# Fitting a minibinder to a doublecortin domain

How does a small protein hold on to a surface that mixes exposed backbone, aromatic rings and charged loops? Backbone needs hydrogen-bond partners, rings favor nonpolar cover, and charges are costly to pull out of water. That was the problem facing a 78-residue minibinder against a doublecortin domain-containing protein from Caenorhabditis. All structures and outcomes here were computed, and real binding may differ.

Target sequence: MKPTKKPVLVVVKGGDRVGEPVPTYLAEIHGKASFKLPRVAQYIRFVKNEDNEFFDQQVILLCGAKIQTECGFWKSLQTGKVYSEGVTSYDKNKGALVIKNMGPGDFGMYSSAGVGGKFYNVQEKPASG

Starting binder: SLKLDDNRYLFVNGKDPYIFDDKAMMIAKVTAHRDGDTLIMIDESGNQYKVDLSKYSKKYLEKRAKGNSKMAEILFNQ

A model of the two together, with the target as the first chain:
């Protein structure tokens, strides 16, 4: 049995980068999220897995005129598990990805597949009162 | 995604690797390749980031590469 070891990221050249904040949409459970991303057939999201150790990478192929099967649901690239929480679609008029009826598994980092540099974080809104 | 340390992750968006942290910060867009047991990531400004892949179990790396051809190329192309 190999001992468990922590990985360490070493910055070899340059200083520590702070990075750029990703725009955030605050959404409620059972609510709606609507956030601007470039329109593509496939979207990617990164949500925490059940063990909270890593972000699970999931993909959705949106249904349309040419794509009518094997579409419309999020699927984990690592496990193949299908997630039927929330209903995901694209609003062409607003230029936004829309998720209706948000479930706990819908919060995370979203991007358009094949389009670099544009991300949107969808975070659970703090409970009010 | 591949955990790089306590708070940073390598994400592959299609063909493009990125380093993100756990606070929704996009740290860098990088290129990534394996040299021996070292994963080498280089951002657009020339900064280099390295992690020792021998610190990961083979099962963990295989799980992180499953279903993601670019990640599999990065982690197992030696």
């Amino acid at each position: 049995m190999k001992p468990t070891k922590k990985p360490v990221l070493v910055v070899v050249k340059g200083g520590d980068r702070v990075g750029e904040p990703v725009p955030t949409y605050l959404a409620e459970i059972h609510g709606k999220a609507s956030f601007k991303l470039p329109r593509v057939a496939q979207y990617i999201r990164f949500v925490k897995n059940e063990d909270n150790e890593f972000f699970d990478q999931q993909v959705i192929l949106l249904c349309g005129a040419k794509i009518q099967t094997e579409c419309g649901f999020w699927k984990s690239l690592q496990t193949g598990k299908v997630y039927s929480e929330g209903v995901t679609s694209y609003d062409k008029n607003k230029g936004a990805l829309v998720i209706k009826n948000m479930g706990p598994g819908d919060f995370g980092m979203y991007s358009s597949a094949g389009v670099g540099g544009k991300f949107y974080n969808v975070q659970e809104k703090p409970a009010s009162g | 995604s591949l955990k790089l340390d306590d708070n940073r992750y390598l994400f592959v968006n299609g063909k493009d690797p990125y380093i993100f942290d756990d606070k929704a910060m996009m740290i860098a867009k990088v290129t990534a390749h394996r040299d021996g047991d070292t994963l080498i990531m280089i951002d657009e400004s020339g900064n280099q980031y390295k992690v020792d892949l021998s610190k990961y179990s083979k099962k963990y790396l295989e799980k992180r590469a499953k279903g993601n051809s670019k990640m599999a190329e990065i982690l197992f192309n030696q």

Each round mutated the running best binder at several positions and was judged against it.

## Round 1

S1G, D16N, M41K and Y56L were predicted to be strongly deleterious. Binder S1 had hydrogen-bonded to the backbone of target F55, and Y56 had rested on target P7, while the other mutated residues were peripheral. The variant could not be placed reliably, so the cause remained unclear.

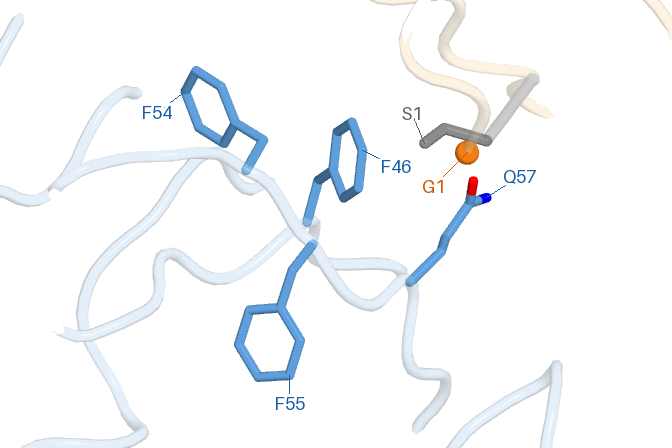
S1G near target F46, F54, F55 and Q57, with the old side chain gray, the new orange and target residues blue. Throughout, dashed lines are the polar contacts of just the one model drawn; only those that persist from model to model count as bonds in the text.

## Round 2

I27T and K55L were expected to help greatly, and became the running best. In the binder's fourth strand, I27 had hydrogen-bonded to target R17; T27 instead paired backbones with target E20 and lay against V22 and F119. Binder M25 took over from A24 in pairing with target V22, suggesting that the strand had slid into a better register. Loop residue L55 added a backbone bond to target K5, possibly eased by removing a like charge.

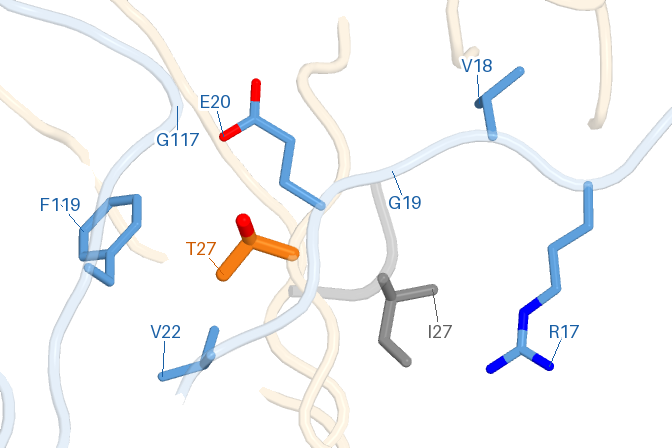
I27T near target R17, E20, V22 and F119.

## Round 3

S1A, F11M, M26E and A28I were predicted to be beneficial, and were carried forward. Binder A1 settled against target F46 and paired backbones with F55. M11 kept the phenylalanine's contacts with target F46 and F54 but left F119. E26 formed a salt bridge with target R17, and I28 moved from target V18 onto that same arginine. No single mutation could take the credit.

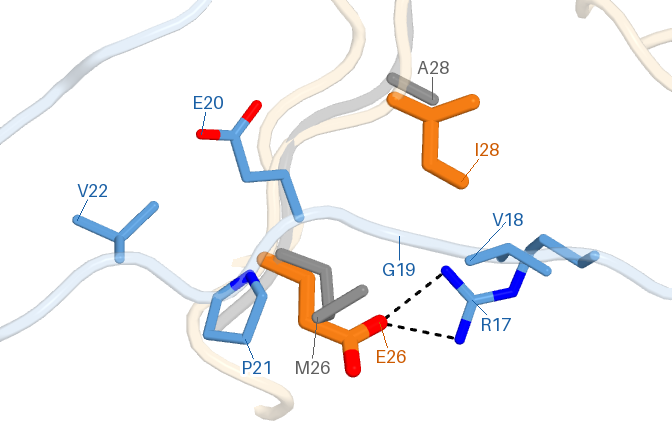
M26E and A28I beside target R17 through V22.

## Round 4

D22E, N68T and S69P were expected to help, and joined the running best. In a binder loop, D22 had only grazed target F54; E22 lay against it and formed a salt bridge with target K48, plausibly through its longer reach. T68 gave up a hydrogen bond to target Q57, and position 69 stayed out of steady contact.

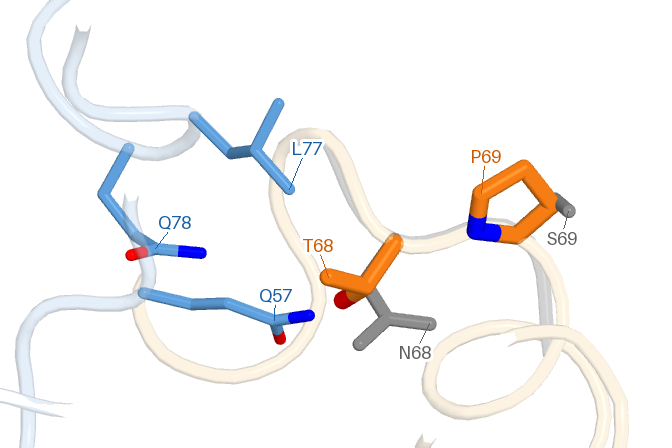
N68T and S69P near target Q57, L77 and Q78.

## Round 5

E22P and Q48F were expected to hurt. Proline still touched target F54 but could not bridge to K48, a plausible cause. Binder position 48 kept its backbone pairing with target V12, and the new ring found no partner.

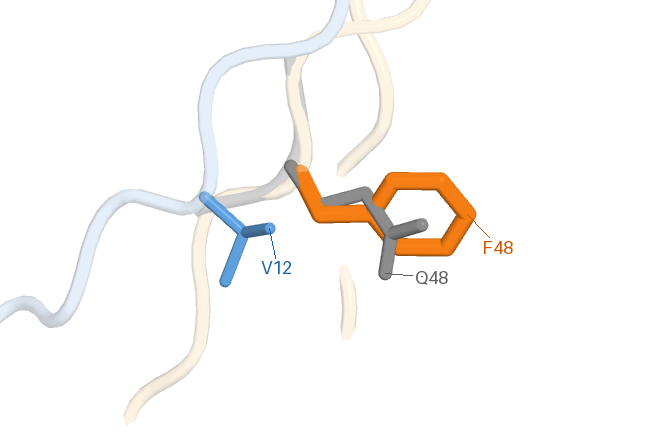
Q48F beside target V12.

## Round 6

For A1Q, E22D and I28L, the prediction was strongly deleterious. Q1 lost the backbone bond to target F55, and the shorter D22 reached neither target K48 nor F54. Binder Y9 and M11 also left F54, suggesting a wider loosening of that patch. L28 stayed on target R17.

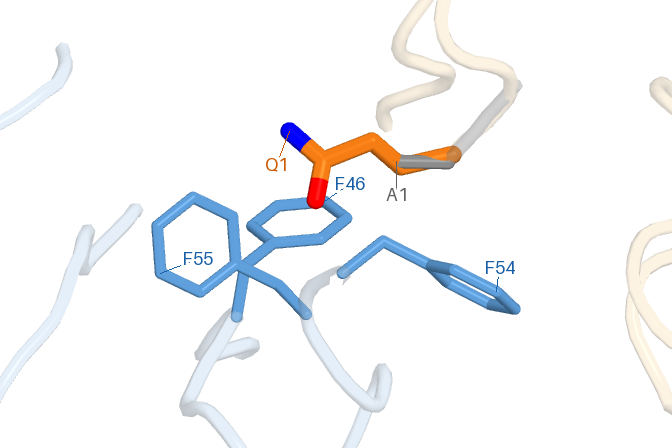
A1Q among target F46, F54 and F55.

## Round 7

M11I, D43T and T68R were predicted to be deleterious. R68 gained contacts with target Q57, L77 and Q78, and position 43 had little to lose. But branched I11 traded target F54 for F119, and binder A1 left target F46. Gains at the rim apparently did not offset changes at the aromatic patch.

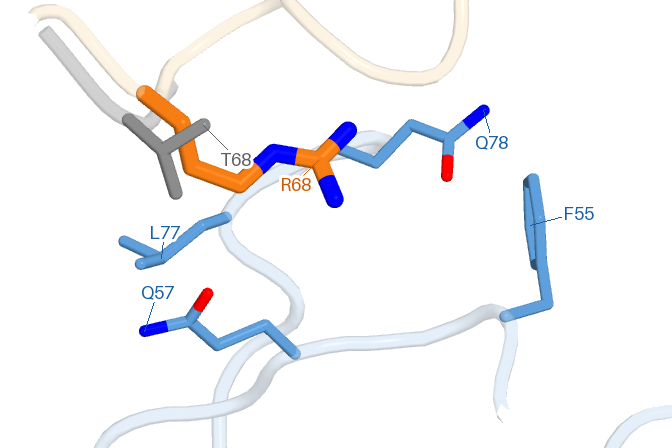
T68R near target Q57, L77 and Q78.

## Round 8

M11F, F20N, L55I and G67E were expected to hurt badly. Small, polar N20 kept target M109 but lost V22 and F54, which probably cost nonpolar burial. F11 also left target F54, although phenylalanine had reached it in an earlier design. I55 added contact with target P7, and E67 remained peripheral.

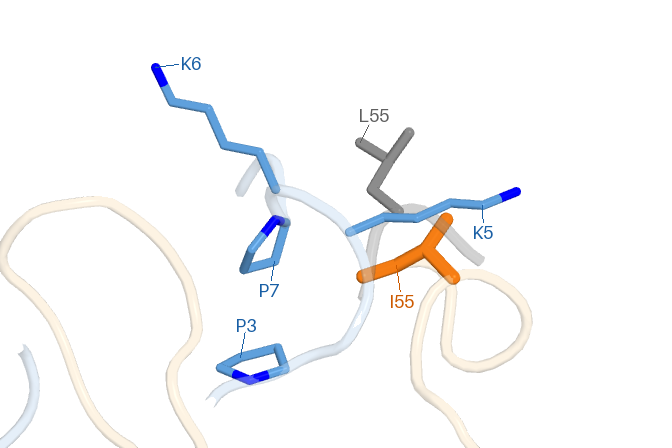
L55I near target K5 and P7.

## Round 9

D6E, Y9R and K63F were predicted to be strongly deleterious. Binder D6 had formed a salt bridge with target K6, Y9 had lain against target E53 and F54, and K63 had been marginal. Losing the tyrosine ring may have mattered, but no trustworthy complex emerged to show it.

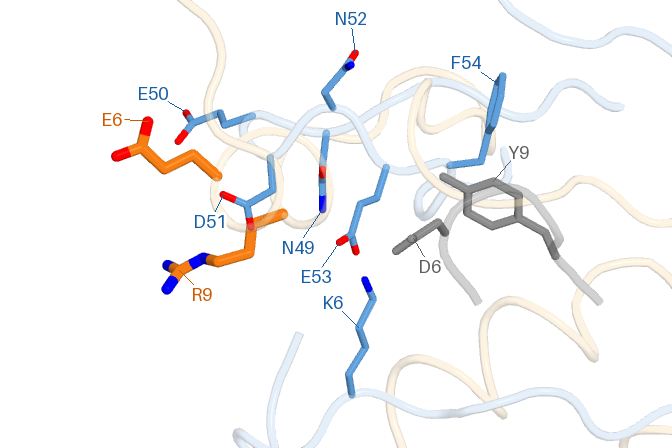
Y9R and D6E, laid onto the earlier design's pose, near target K6, E53 and F54.

## Round 10

E26K and I28A came out neutral in the prediction and were not kept. Both positions lost target R17, although K26 still lay along target G19 and E20. The R17 contacts therefore looked dispensable, perhaps because exposed salt bridges compete with water.

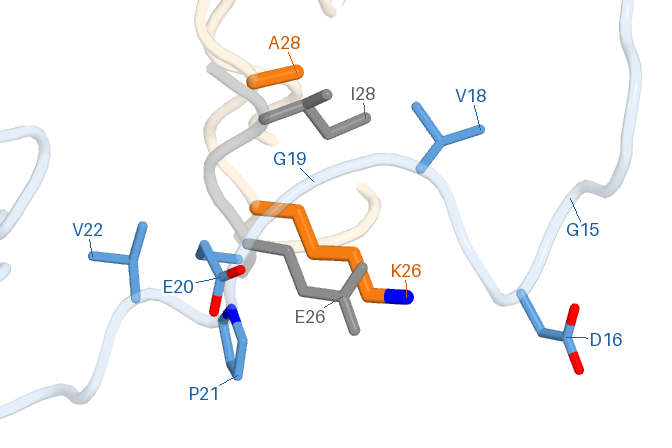
E26K and I28A near target G19, E20 and P21.

## Round 11

L4H, D16S and E22I were expected to do considerable harm. H4 still met target L9, though with a more polar side chain, and neighboring binder D5 lost that contact. I22 gave up target K48 and F54, while position 16 had hardly been engaged. Either weaker nonpolar packing or the missing salt bridge could have contributed.

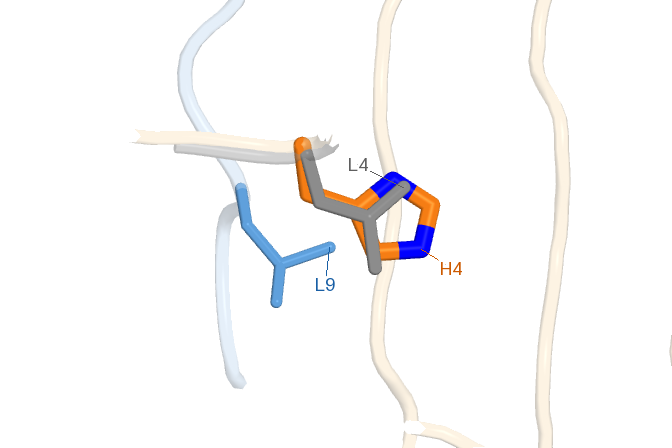
L4H beside target L9.

## Round 12

T27I, K50I and K63S were predicted to be neutral, leaving the running best unchanged. Binder positions 27 and 50 kept their backbone pairings with target E20 and V10, and position 63 stayed marginal. Since isoleucine held the newer register, threonine was apparently not needed to maintain it.

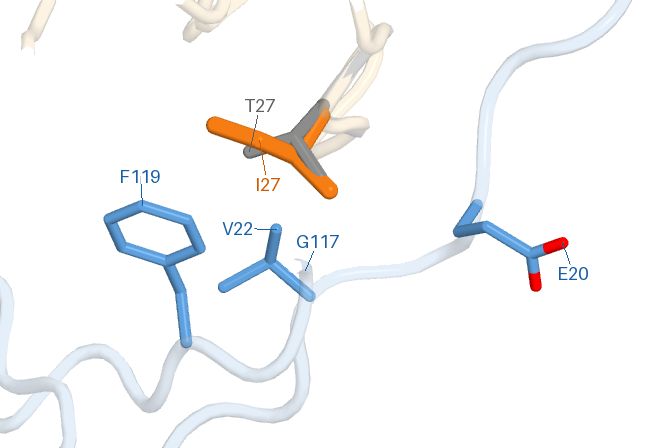
T27I near target E20, V22 and F119.

## Round 13

A strongly deleterious effect was predicted for M11H, I28V and L55F. H11 kept target F46 but lost F54, and binder A1 came away from F46; a polar ring may suit this greasy spot poorly. V28 stayed on target R17, and F55 of the binder added contact with target P7.

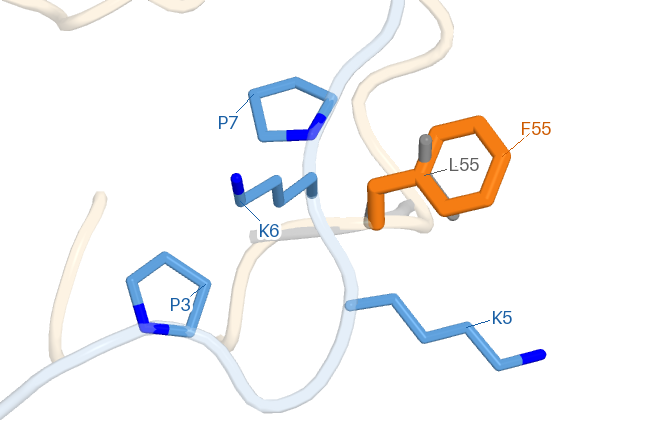
L55F near target K5 and P7.

## Round 14

N13F, F20E, E22A and N47T were expected to hurt severely. Binder N13 had hydrogen-bonded to target S111 and the backbone of S112, G114 and V115. Phenylalanine packed nearby but could supply none of those bonds. E20 lost target V22 and F54, A22 lost target K48, and T47 lost a bond to target G15, so the blame could not be divided.

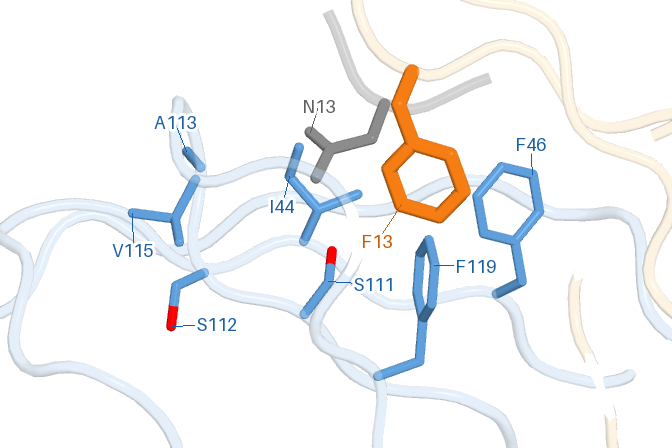
N13F among target I44, F46, S111 and F119.

## Round 15

R8A, D16N and E26K were predicted to make no appreciable difference, and were set aside. A8 mostly withdrew from target L9, N16 made no steady contact, and K26 again gave up target R17. These positions seemed tolerant, making D16N an unlikely culprit in round 1.

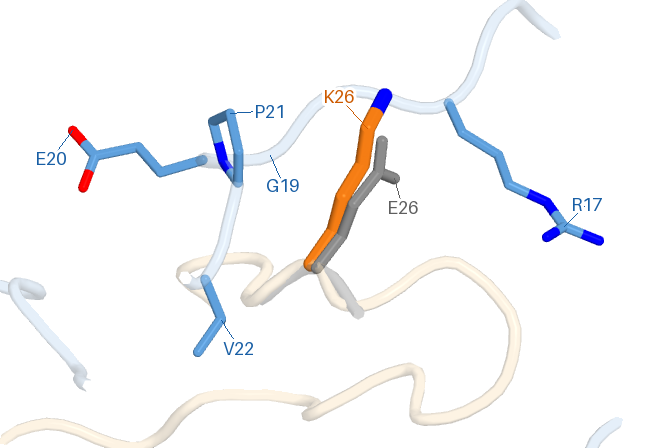
E26K near target R17, G19 and E20.

## Round 16

M11W and Y18R were predicted to be strongly deleterious. Bulky W11 reached target M109, S111 and F119 but left F54. R18 gained a salt bridge with target E20 while giving up the tyrosine's contacts with G116 and G117. A flat ring may suit that glycine loop, where backbone lies exposed, better than a flexible charged chain.

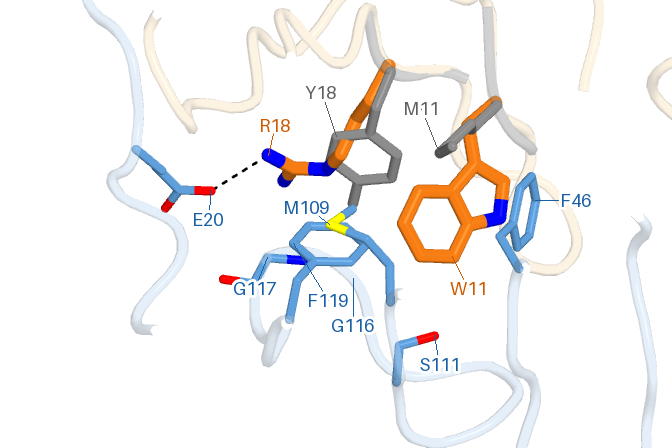
M11W and Y18R near target E20, F46, G117 and F119.

## What this target wants

The overall best came from round 4, carried the mutations of rounds 2 through 4, and was predicted to be far better than the start.

Final binder: ALKLDDNRYLMVNGKDPYIFDEKAMETIKVTAHRDGDTLIMIDESGNQYKVDLSLYSKKYLEKRAKGTPKMAEILFNQ

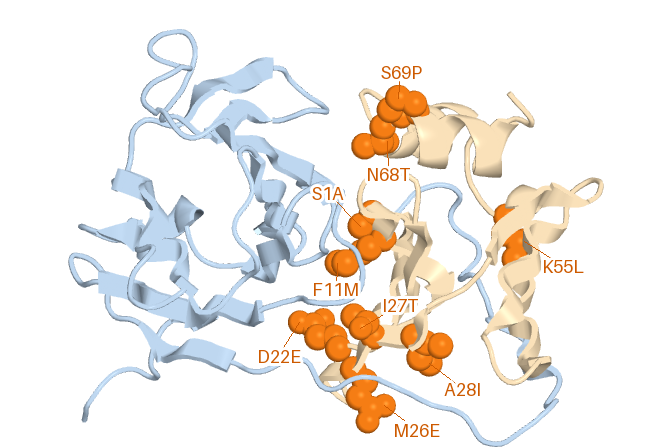
The final complex, with the target pale blue, the binder pale orange and side chains that differ from the start as orange spheres.

Because mutations always came in groups, preferences at single positions remain inferences. The predictions favored backbone pairing of binder positions 25 and 27 with target V22 and E20, and of 48 and 50 with target V12 and V10. Around target F46 and F54, they favored a small A1, a flexible nonpolar M11, and aromatic Y9 and F20, with E22 long enough to reach target K48.

They also favored an amide at binder 13 and a tyrosine at 18 for the target's glycine-rich loop around G116, leucine at 4 against target L9, and leucine at 55 beside target K5. Binder positions 8, 16, 26, 28 and 63 tolerated some change. The modelled warnings were against polar residues at 20, branched or ring-bearing replacements for M11, shortening or neutralizing E22, and trading away contact with target F54 for new contacts elsewhere.